# A nanobody interface on the C-terminal helix of CutC

The target is CutC, a PF03932 family protein from Bacteroidota.

Target sequence: MSANQILTEIAVFTPESALTAAAAGANRIELCSGYAEGGLSPSAATIQYVKTKVNIPVHVMIRPRTGDFVYSETEKEIILQDIAFCKSAGVEGVVLGALSPHGGIDKEFTARAVKEAHPMEVTFHRAFDLCSDLSGALEDLITCGVKRVLTSGGKPTVILGEKEIAELVDQAADRIIILPGGGIQADTITAFIKNTGVKEIHFSAKRLIKGKAKEKKGIKLTAEGEVSDYTWYECDGEKVKAMREVLSEVELLNL

Starting nanobody: EVQLVESGGGLVQPGGSLRLSCAASGFTISDYLIHWVRQAPGKGLEWIGRINRSGIAYYAPSLKSLVTISRDNSKNTLYLQMNSLRAEDTATYYCVRVDFTPGQRQNFHWGQGTTVTVSS

Folding the sequences together gives this model.
């Protein structure tokens, strides 16, 4: 692999989107369910199907519920069983995040999860951005054996967190991969990569799909009104290709 | 074999205009993403712009009002139009083809370059 290639990870929420993202040139898939919930564990069938159909690495979101990341013993057991399932299905990695009630990494559980995942890679997701001390949290993740941290630098977007992300890259010193995610945009990404030194990026490339069902007025199946019973999001392969084109600007110059 | 040959360089006065050509052989130019880059003497590479397979061009923000990339598919040739040239535009100019293959490493195919000198 060329040392100057920027790797792309695409967050996808349906099996069809995983196929689209891979065909459009993604380097890795983050496979989730629950788009409106910010990403939850996908079904076992989804994991097995996607793994058999794509030839790029698949990393699976392991998140048993919405809400915070301070898990009960029952929830921790479910997380570990989902990790074991992913390993048996042959996926290359899992994505998880567990916090202490006091604004830090749940170090004991994270280390346990990394051991259970071995030899799969573990990415710690944006629960990291909720930690009160990102620098200390980064060292904790390194000690736990985490391979990657998904972060916006503790800010709402990567652009707002650019300085913090650059500092994390320097601190990491190649011991852990800093994976920027949250508001990645094509028109700003090349300067961001130059300024931070990141070697991988994480984004979603989505378009709204209107289904074919005739709408019935007066009934709504979703709990709150932000999501339609008749629409959903899928990966937009043209957006993935467009990002690959933009990234070639940076890759070219590193010759 | 795949070849890209740049031409149209030379000496030009400040404030002048120049059109560079990139003639492609061994492939159809509209099937690929092509970049223009330049290298001033003693400096690193500078990205100028690109044109994608659909014919849409994108430019470096500092150059956007000064350059235009176009493609003539019947001649299998890409062009870089440069206006209001300054001494800082003195460089060797290259067109570069990018190979995107799903699941494979990117490859870059470079032309030999054409030199532009902006001097009074």
């Amino acid at each position: 692999m060329s040392a100057n290639q920027i790797l792309t990870e695409i967050a996808v929420f349906t099996p069809e989107s995983a196929l689209t993202a891979a065909a459009a040139g993604a380097n890795r898939i983050e496979l989730c369910s629950g788009y409106a919930e910010g990403g939850l564990s996908p079904s076992a069938a989804t994991i097995q199907y996607v793994k058999t159909k794509v030839n790029i690495p698949v990393h699976v979101m392991i998140r048993p519920r919405t809400g915070d990341f301070v898990y009960s013993e029952t929830e921790k057991e479910i997380i570990l069983q989902d990790i074991a399932f992913c390993k048996s299905a042959g996926v290359e990695g899992v994505v998880l995040g567990a916090l202490s009630p006091h604004g830090g990494i749940d170090k004991e559980f994270t280390a346990r999860a990394v051991k259970e995942a071995h030899p799969m890679e573990v990415t710690f997701h944006r629960a990291f951005d909720l930690c009160s001390d990102l620098s200390g949290a980064l060292e904790d993740l390194i000690t736990c054996g985490v391979k990657r941290v998904l972060t916006s630098g503790g800010k709402p977007t990567v652009i707002l967190g650019e300085k913090e992300i650059a500092e994390l890259v320097d601190q990491a010193a190649d011991r852990i991969i800093i994976l920027p995610g949250g508001g990645i945009q094509a028109d700003t990404i090349t300067a961001f990569i130059k300024n931070t030194g990141v070697k991988e990026i994480h984004f979603s490339a989505k378009r709204l799909i209107k289904g074919k069902a005739k709408e019935k007025k007066g009934i709504k199946l979703t709990a709150e009104g932000e999501v339609s019973d008749y629409t959903w999001y899928e990966c937009d392969g043209e957006k993935v290709k467009a990002m690959r084109e933009v990234l070639s600007e940076v890759e070219l110059l590193n010759l | 074999e795949v070849q890209l040959v740049e031409s149209g360089g030379g000496l030009v006065q400040p404030g002048g205009s120049l059109r560079l050509s990139c003639a492609a052989s061994g492939f159809t130019i509209s099937d690929y993403l092509i970049h223009w880059v330049r290298q001033a003497p003693g400096k690193g590479l500078e990205w100028i712009g690109r044109i994608n397979r659909s014919g849409i061009a994108y430019y470096a923000p500092s150059l956007k009002s000064l350059v235009t990339i176009s493609r003539d598919n019947s001649k299998n040739t890409l062009y870089l139009q440069m206006n209001s040239l300054r001494a800082e535009d003195t460089a060797t100019y290259y067109c570069v083809r990018v190979d995107f293959t799903p699941g494979q490493r990117q490859n870059f195919h470079w032309g030999q370059g054409t030199t532009v000198t902006v001097s009074s």

The site centres on the target's C-terminal helix, where charged R244, E245, E249 and E251 surround S248 and lead into hydrophobic L252 and L253, with L255 just beyond. Alongside lie target Q5, L7 and the G25–N27 loop. Numbering is sequential along each chain, without an antibody scheme.

All structures and outcomes here are computed rather than measured, reflecting how a structure prediction model rates each variant's interface. Each design is built on and compared with the working design, the best so far, and its swaps are carried forward only where stated.

## The helix face and CDR3

The design R50->H/P102->L is far less likely to bind, by the model. In the starting nanobody, R50 of CDR2 forms a salt bridge with target E249 and rests against V246, while P102 of CDR3 only grazes target A22 and A23. The variant cannot be placed reliably, so the lost charge pair is only a likely cause.

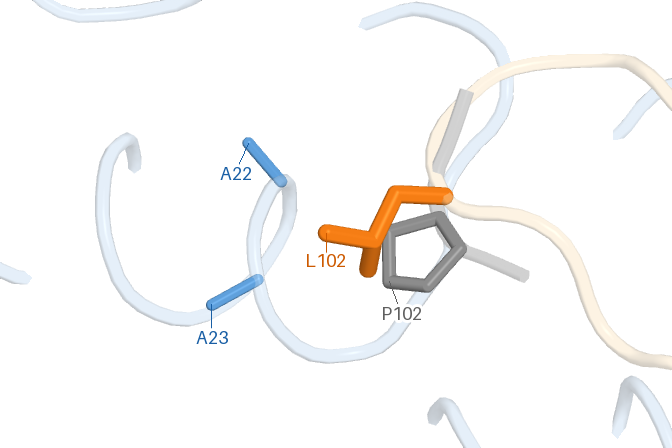
P102->L near target A22 and A23, with the old side chain gray, the new one orange and target residues blue. Only one of the repeated predictions is pictured each time, with dashes for its possible hydrogen bonds; a bond that most other predictions lack is treated as absent in the text.

With I34->M/Q106->S, predicted binding is stronger, and both swaps enter the working design. Q106 in CDR3 hydrogen-bonds to target E251. Serine keeps that partner, adds target R244 and makes a backbone bond to target Q5, perhaps because its shorter side chain lets the loop approach. Position 34 in CDR1 has no persistent contact either way, though an indirect contribution remains possible.

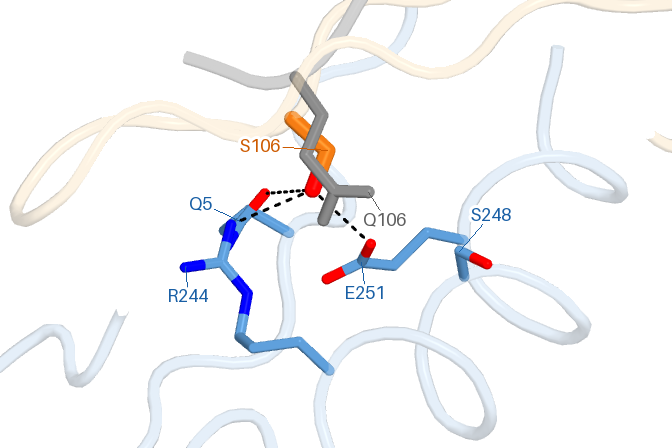
Q106->S among target Q5, R244, S248 and E251.

The CDR3 pair F100->E/F108->I is strongly disfavored by the calculation. F100 lies across target R244, E245 and S248; glutamate pairs with R244 but brings its negative charge close to E251. Isoleucine at 108 retains target L252 and L255 while giving up S248 and E251. Repulsion and lost aromatic surface plausibly outweigh the new salt bridge.

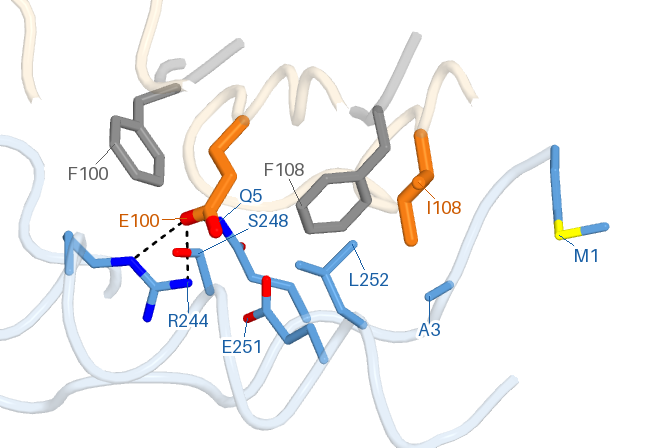
F100->E/F108->I with target residues including R244, S248, E251 and L252.

For G103->K/F108->V, computed binding is about unchanged, and the working design stays. Lysine finds no lasting partner, while valine, like isoleucine, keeps target L252 and L255 and makes a backbone bond with target M1. This tolerance suggests that F100->E was the costlier swap in the preceding design.

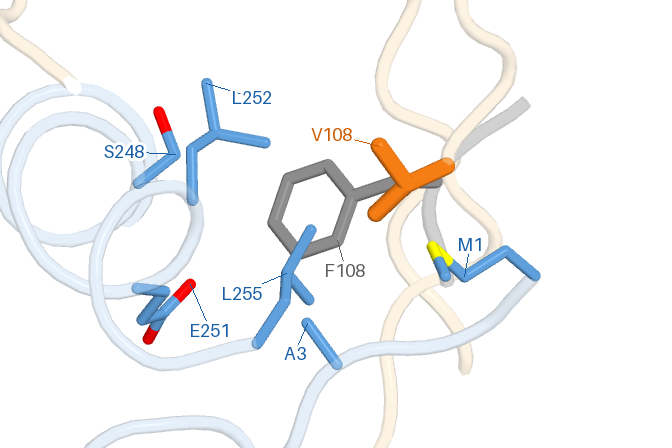
F108->V with target M1, A3, S248, E251, L252 and L255.

Predicted binding is much weaker with R50->H/G103->S. In the working design, R50 bridges both target E245 and E249, a role that the shorter, mostly neutral histidine is unlikely to fill. No dependable pose emerges, but the recurrence of R50->H in a large loss casts suspicion on it.

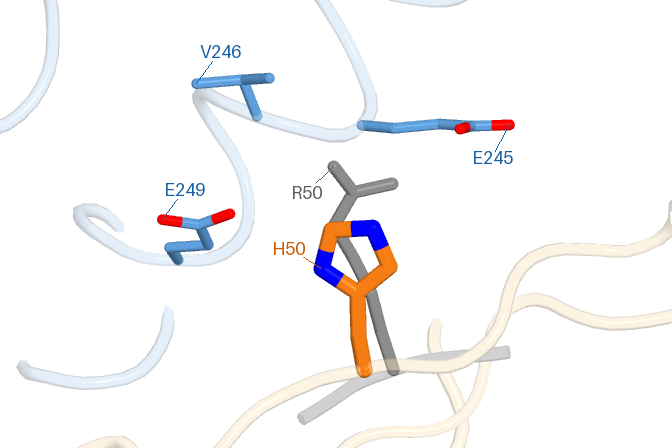
R50->H beside target E245, V246 and E249.

L33->N/F108->W is far inferior by the score. L33 in CDR1 leans on target E245, and F108 fits among target S248, E251, L252 and L255. Asparagine may sacrifice nonpolar contact and tryptophan may be too bulky, but the variant's placement is too uncertain to tell.

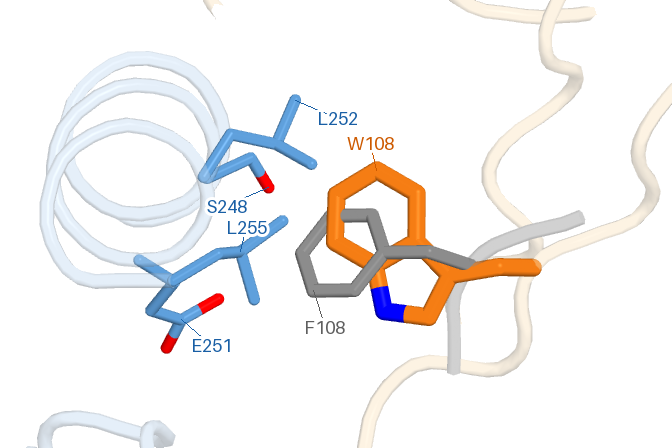
F108->W beside target S248, E251, L252 and L255.

## The CDR3 tip and the acidic patch

The single swap Q104->G makes computed binding go up and is carried forward. The backbone at 104 keeps its hydrogen bond to target N27 and adds one to Q5, while neighbouring binder G103 also bonds to N27. Glycine's conformational freedom probably helps the loop tip present its main chain to these polar residues.

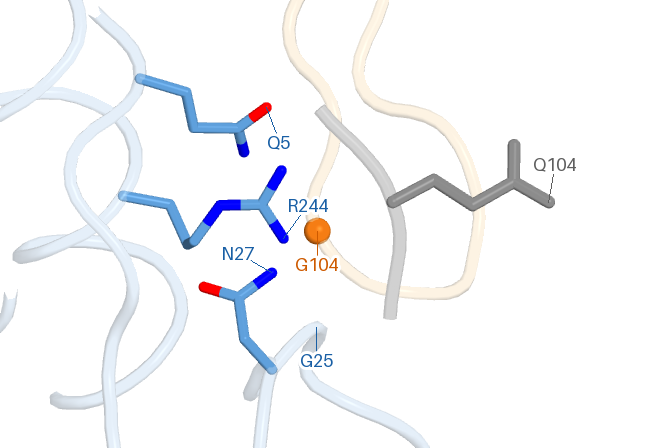
Q104->G with target Q5, G25, N27 and R244.

With R50->G/G104->P, computed binding falls sharply. Glycine at 50 gives up the salt bridges to target E245 and E249, and binder H35 and W47 lose some helix contact. Proline, which restricts the backbone and lacks an amide hydrogen, bonds to target Q5 but no longer to N27. Either swap could be costly.

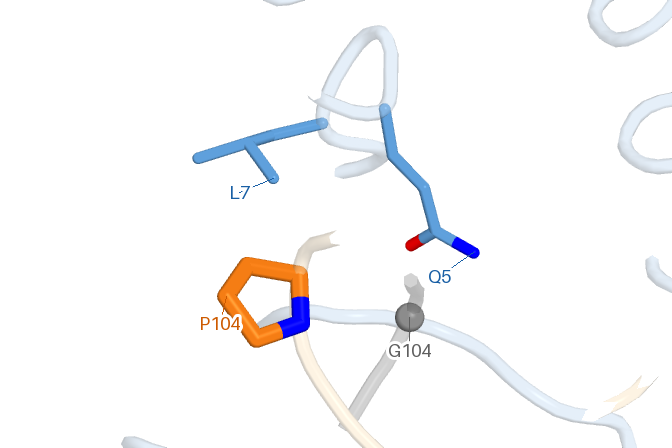
G104->P near target Q5 and L7, with the old binder laid onto the new pose.

N52->F, alone in CDR2, is heavily disfavored by the calculation. Asparagine merely brushes target E245, whereas phenylalanine presses against it, and binder R53 gains a salt bridge there. However, R50 loses its close packing with E245, as does H35 with target S248. The ring seems to disturb neighbours that matter more than its own contact.

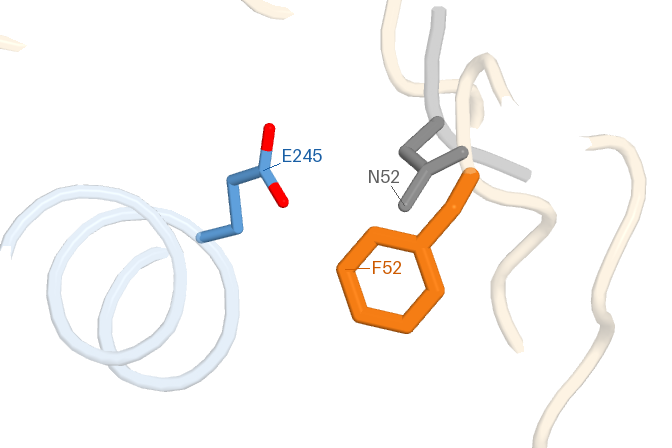
N52->F beside target E245.

L33->V/R105->Y is more likely to bind, by the model, and becomes the working design. Valine preserves the contact with target E245. R105 in CDR3 only skims the target, whereas tyrosine lies against target Q5 and L7, and binder F108 picks up target L255. An aromatic ring plausibly suits this partly nonpolar patch, although the two swaps are not tested separately.

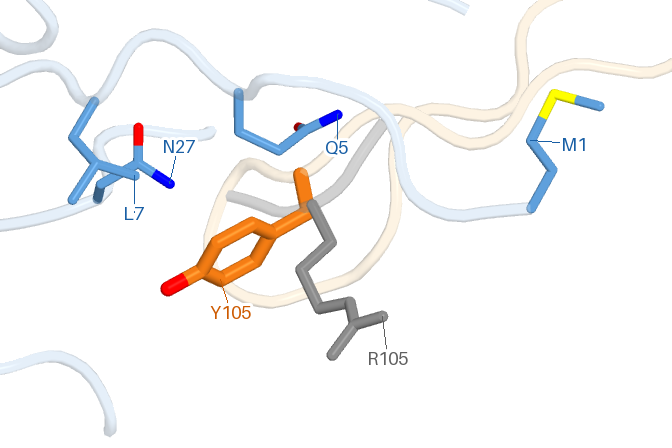
R105->Y with target M1, Q5, L7 and N27.

Predicted binding is weaker for G103->Q/G104->Y. Tyrosine spreads over target A22, G25, A26, N27 and I56, yet the backbone bonds from 103 to target N27 and from 104 to target R244 disappear. The added surface apparently does not repay the loss of the glycine pair's geometry.

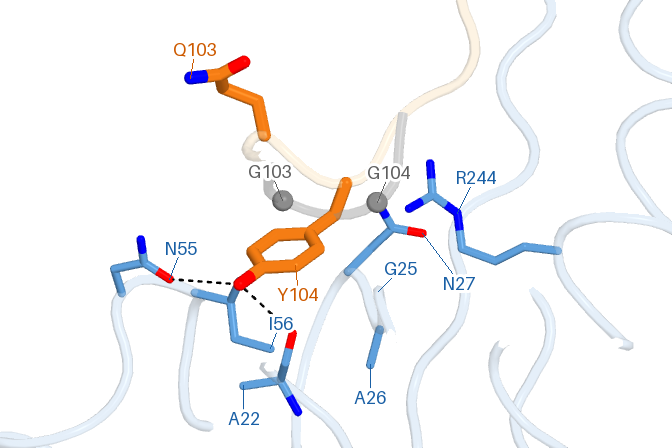
G103->Q/G104->Y with target residues including A22, G25, N27, I56 and R244.

## The middle of the helix

The design H35->N/F100->H is much less likely to bind, by the model. H35 in CDR1 hydrogen-bonds to target S248 and touches E249 and L252, while F100 covers the preceding helical turn. Shortening one and making the other more polar could loosen this central hold, though no trustworthy pose is available to show it.

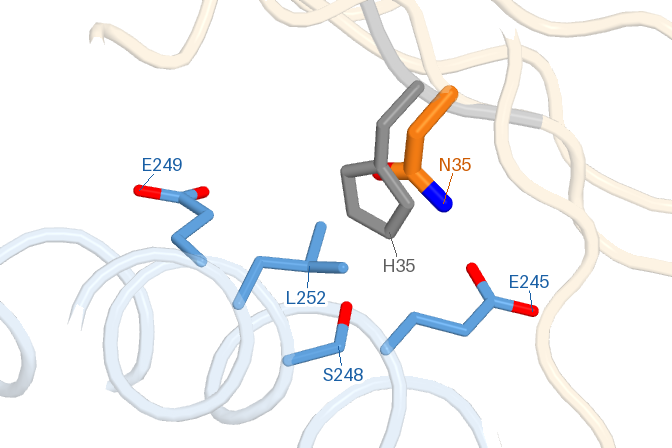
H35->N with target E245, S248, E249 and L252.

R50->T/V98->P sends computed binding far down. Threonine has neither arginine's reach nor its charge for the target glutamates, and proline may distort the base of CDR3, where V98 meets target S248. Both explanations rest on general chemistry, since the model settles on no clear arrangement.

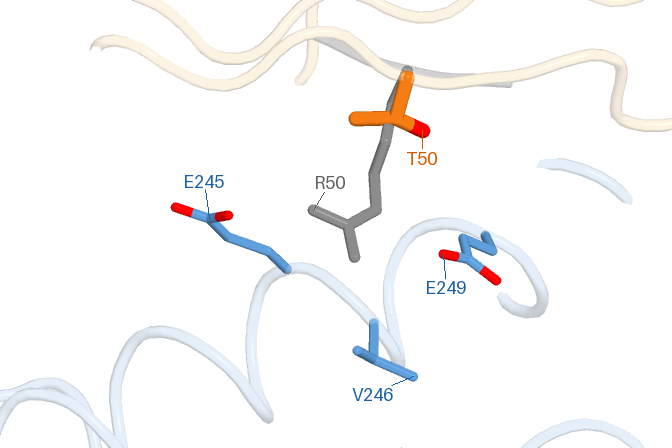
R50->T near target E245, V246 and E249, with the variant laid onto the earlier design's pose.

## The rim of the site

N52->T/G104->Y is markedly inferior by the score. Threonine, like asparagine, hardly reaches target E245. Tyrosine keeps a backbone bond to target R244 but loses N27 and shows none of its earlier packing. These modest contact changes do not explain so large a drop.

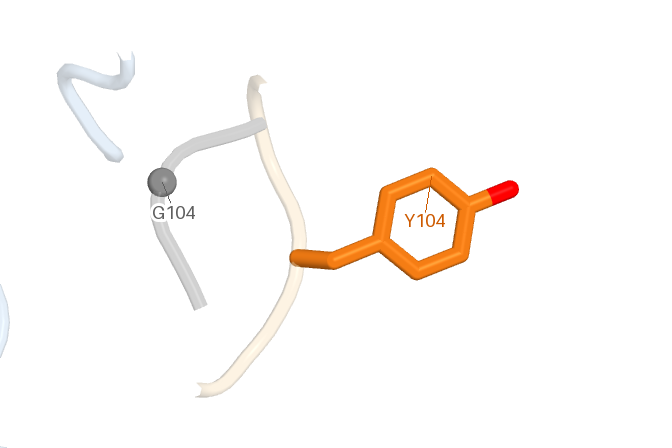
G104->Y, with the old binder laid onto the new pose and no target residue close enough to draw.

With G104->R/S106->N, predicted binding is far weaker. Arginine makes no sustained contact, and the loop tip loses its backbone bonds to target N27 and R244. Asparagine at 106 holds target E251 but releases Q5. Together, the larger side chains appear to unseat the loop.

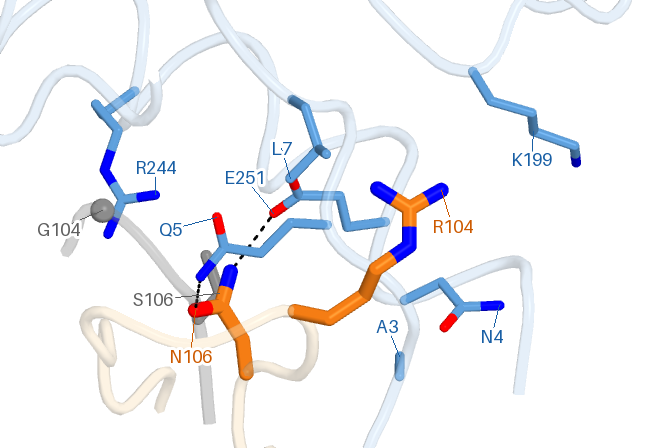
G104->R/S106->N with target residues including Q5, L7, R244 and E251.

The calculation disfavors G103->Q/S106->P. Glutamine here preserves the backbone bond to target N27. Proline rests against target Q5 but forfeits serine's hydrogen bonds to Q5 and E251, and binder F100 slips from target S248. The contacts therefore point toward position 106, without isolating it.

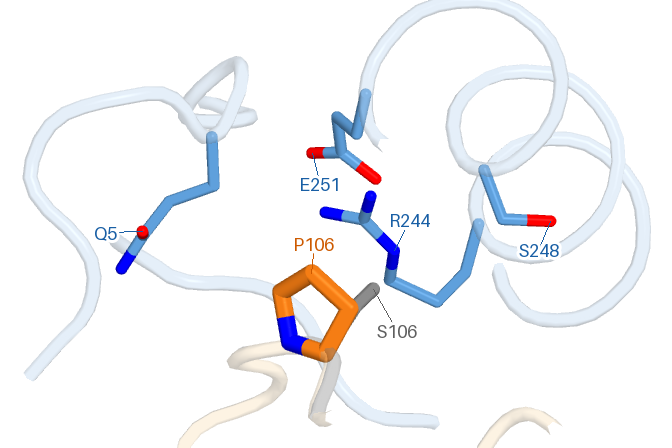
S106->P among target Q5, R244, S248 and E251.

For F100->S/Y105->H, computed binding drops steeply. Serine touches only target R244, abandoning E245 and S248, while histidine trades tyrosine's packing against target Q5 and L7 for a backbone bond to Q5. Binder R50 also loses its bridge to E245. New backbone bonds near the target's N-terminus seemingly cannot compensate.

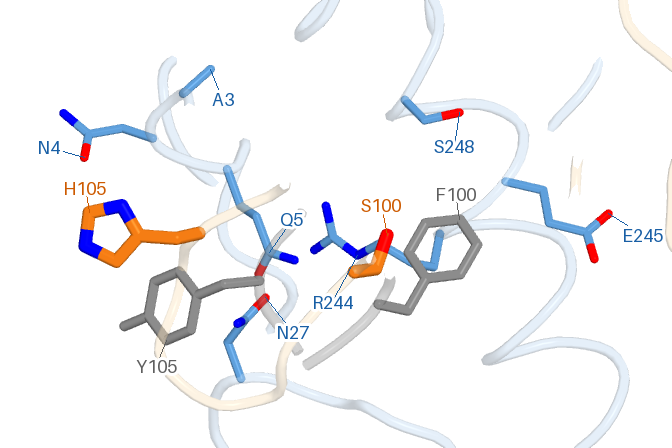
F100->S/Y105->H with target residues including Q5, N27, R244, E245 and S248.

## The interface as a whole

The best design of the series carries L33->V/I34->M/Q104->G/R105->Y/Q106->S. Its predicted binding is far stronger than the starting nanobody's, and its interface is modelled with confidence.

Final sequence: EVQLVESGGGLVQPGGSLRLSCAASGFTISDYVMHWVRQAPGKGLEWIGRINRSGIAYYAPSLKSLVTISRDNSKNTLYLQMNSLRAEDTATYYCVRVDFTPGGYSNFHWGQGTTVTVSS

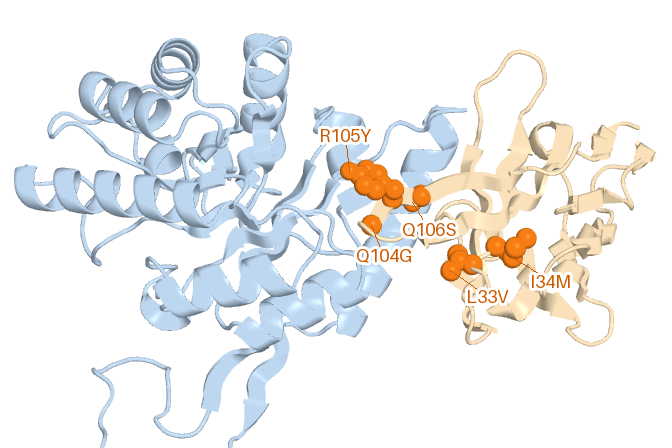
The whole final complex, with the target pale blue, the binder pale orange and side chains that differ from the start as orange spheres.

Along the helix, the predictions favor a binder whose chemistry follows the target's. A long positive side chain, R50, pairs with target E245 and E249. H35 offers a hydrogen bond to target S248, and aromatic F100 covers target R244, E245 and S248, with small nonpolar residues at 33 and 98 nearby. The target's terminal leucines are met by hydrophobic framework residues V37, L45, W47 and W110, together with F108, where valine also appears tolerable.

Beside the helix, the predictions favor a CDR3 that bonds through its backbone: glycines at 103 and 104 facing target N27, tyrosine at 105 against target Q5 and L7, and a small polar serine at 106 linking target Q5 and E251.

The calculation disfavors a bulky ring at 52, as well as designs that replace R50, put polar or acidic residues at 100, or introduce proline or larger side chains at 104 and 106. Only the preferences for glycine over glutamine at 104 and asparagine over phenylalanine at 52 rest on single swaps; the others are inferred from paired swaps and modelled contacts.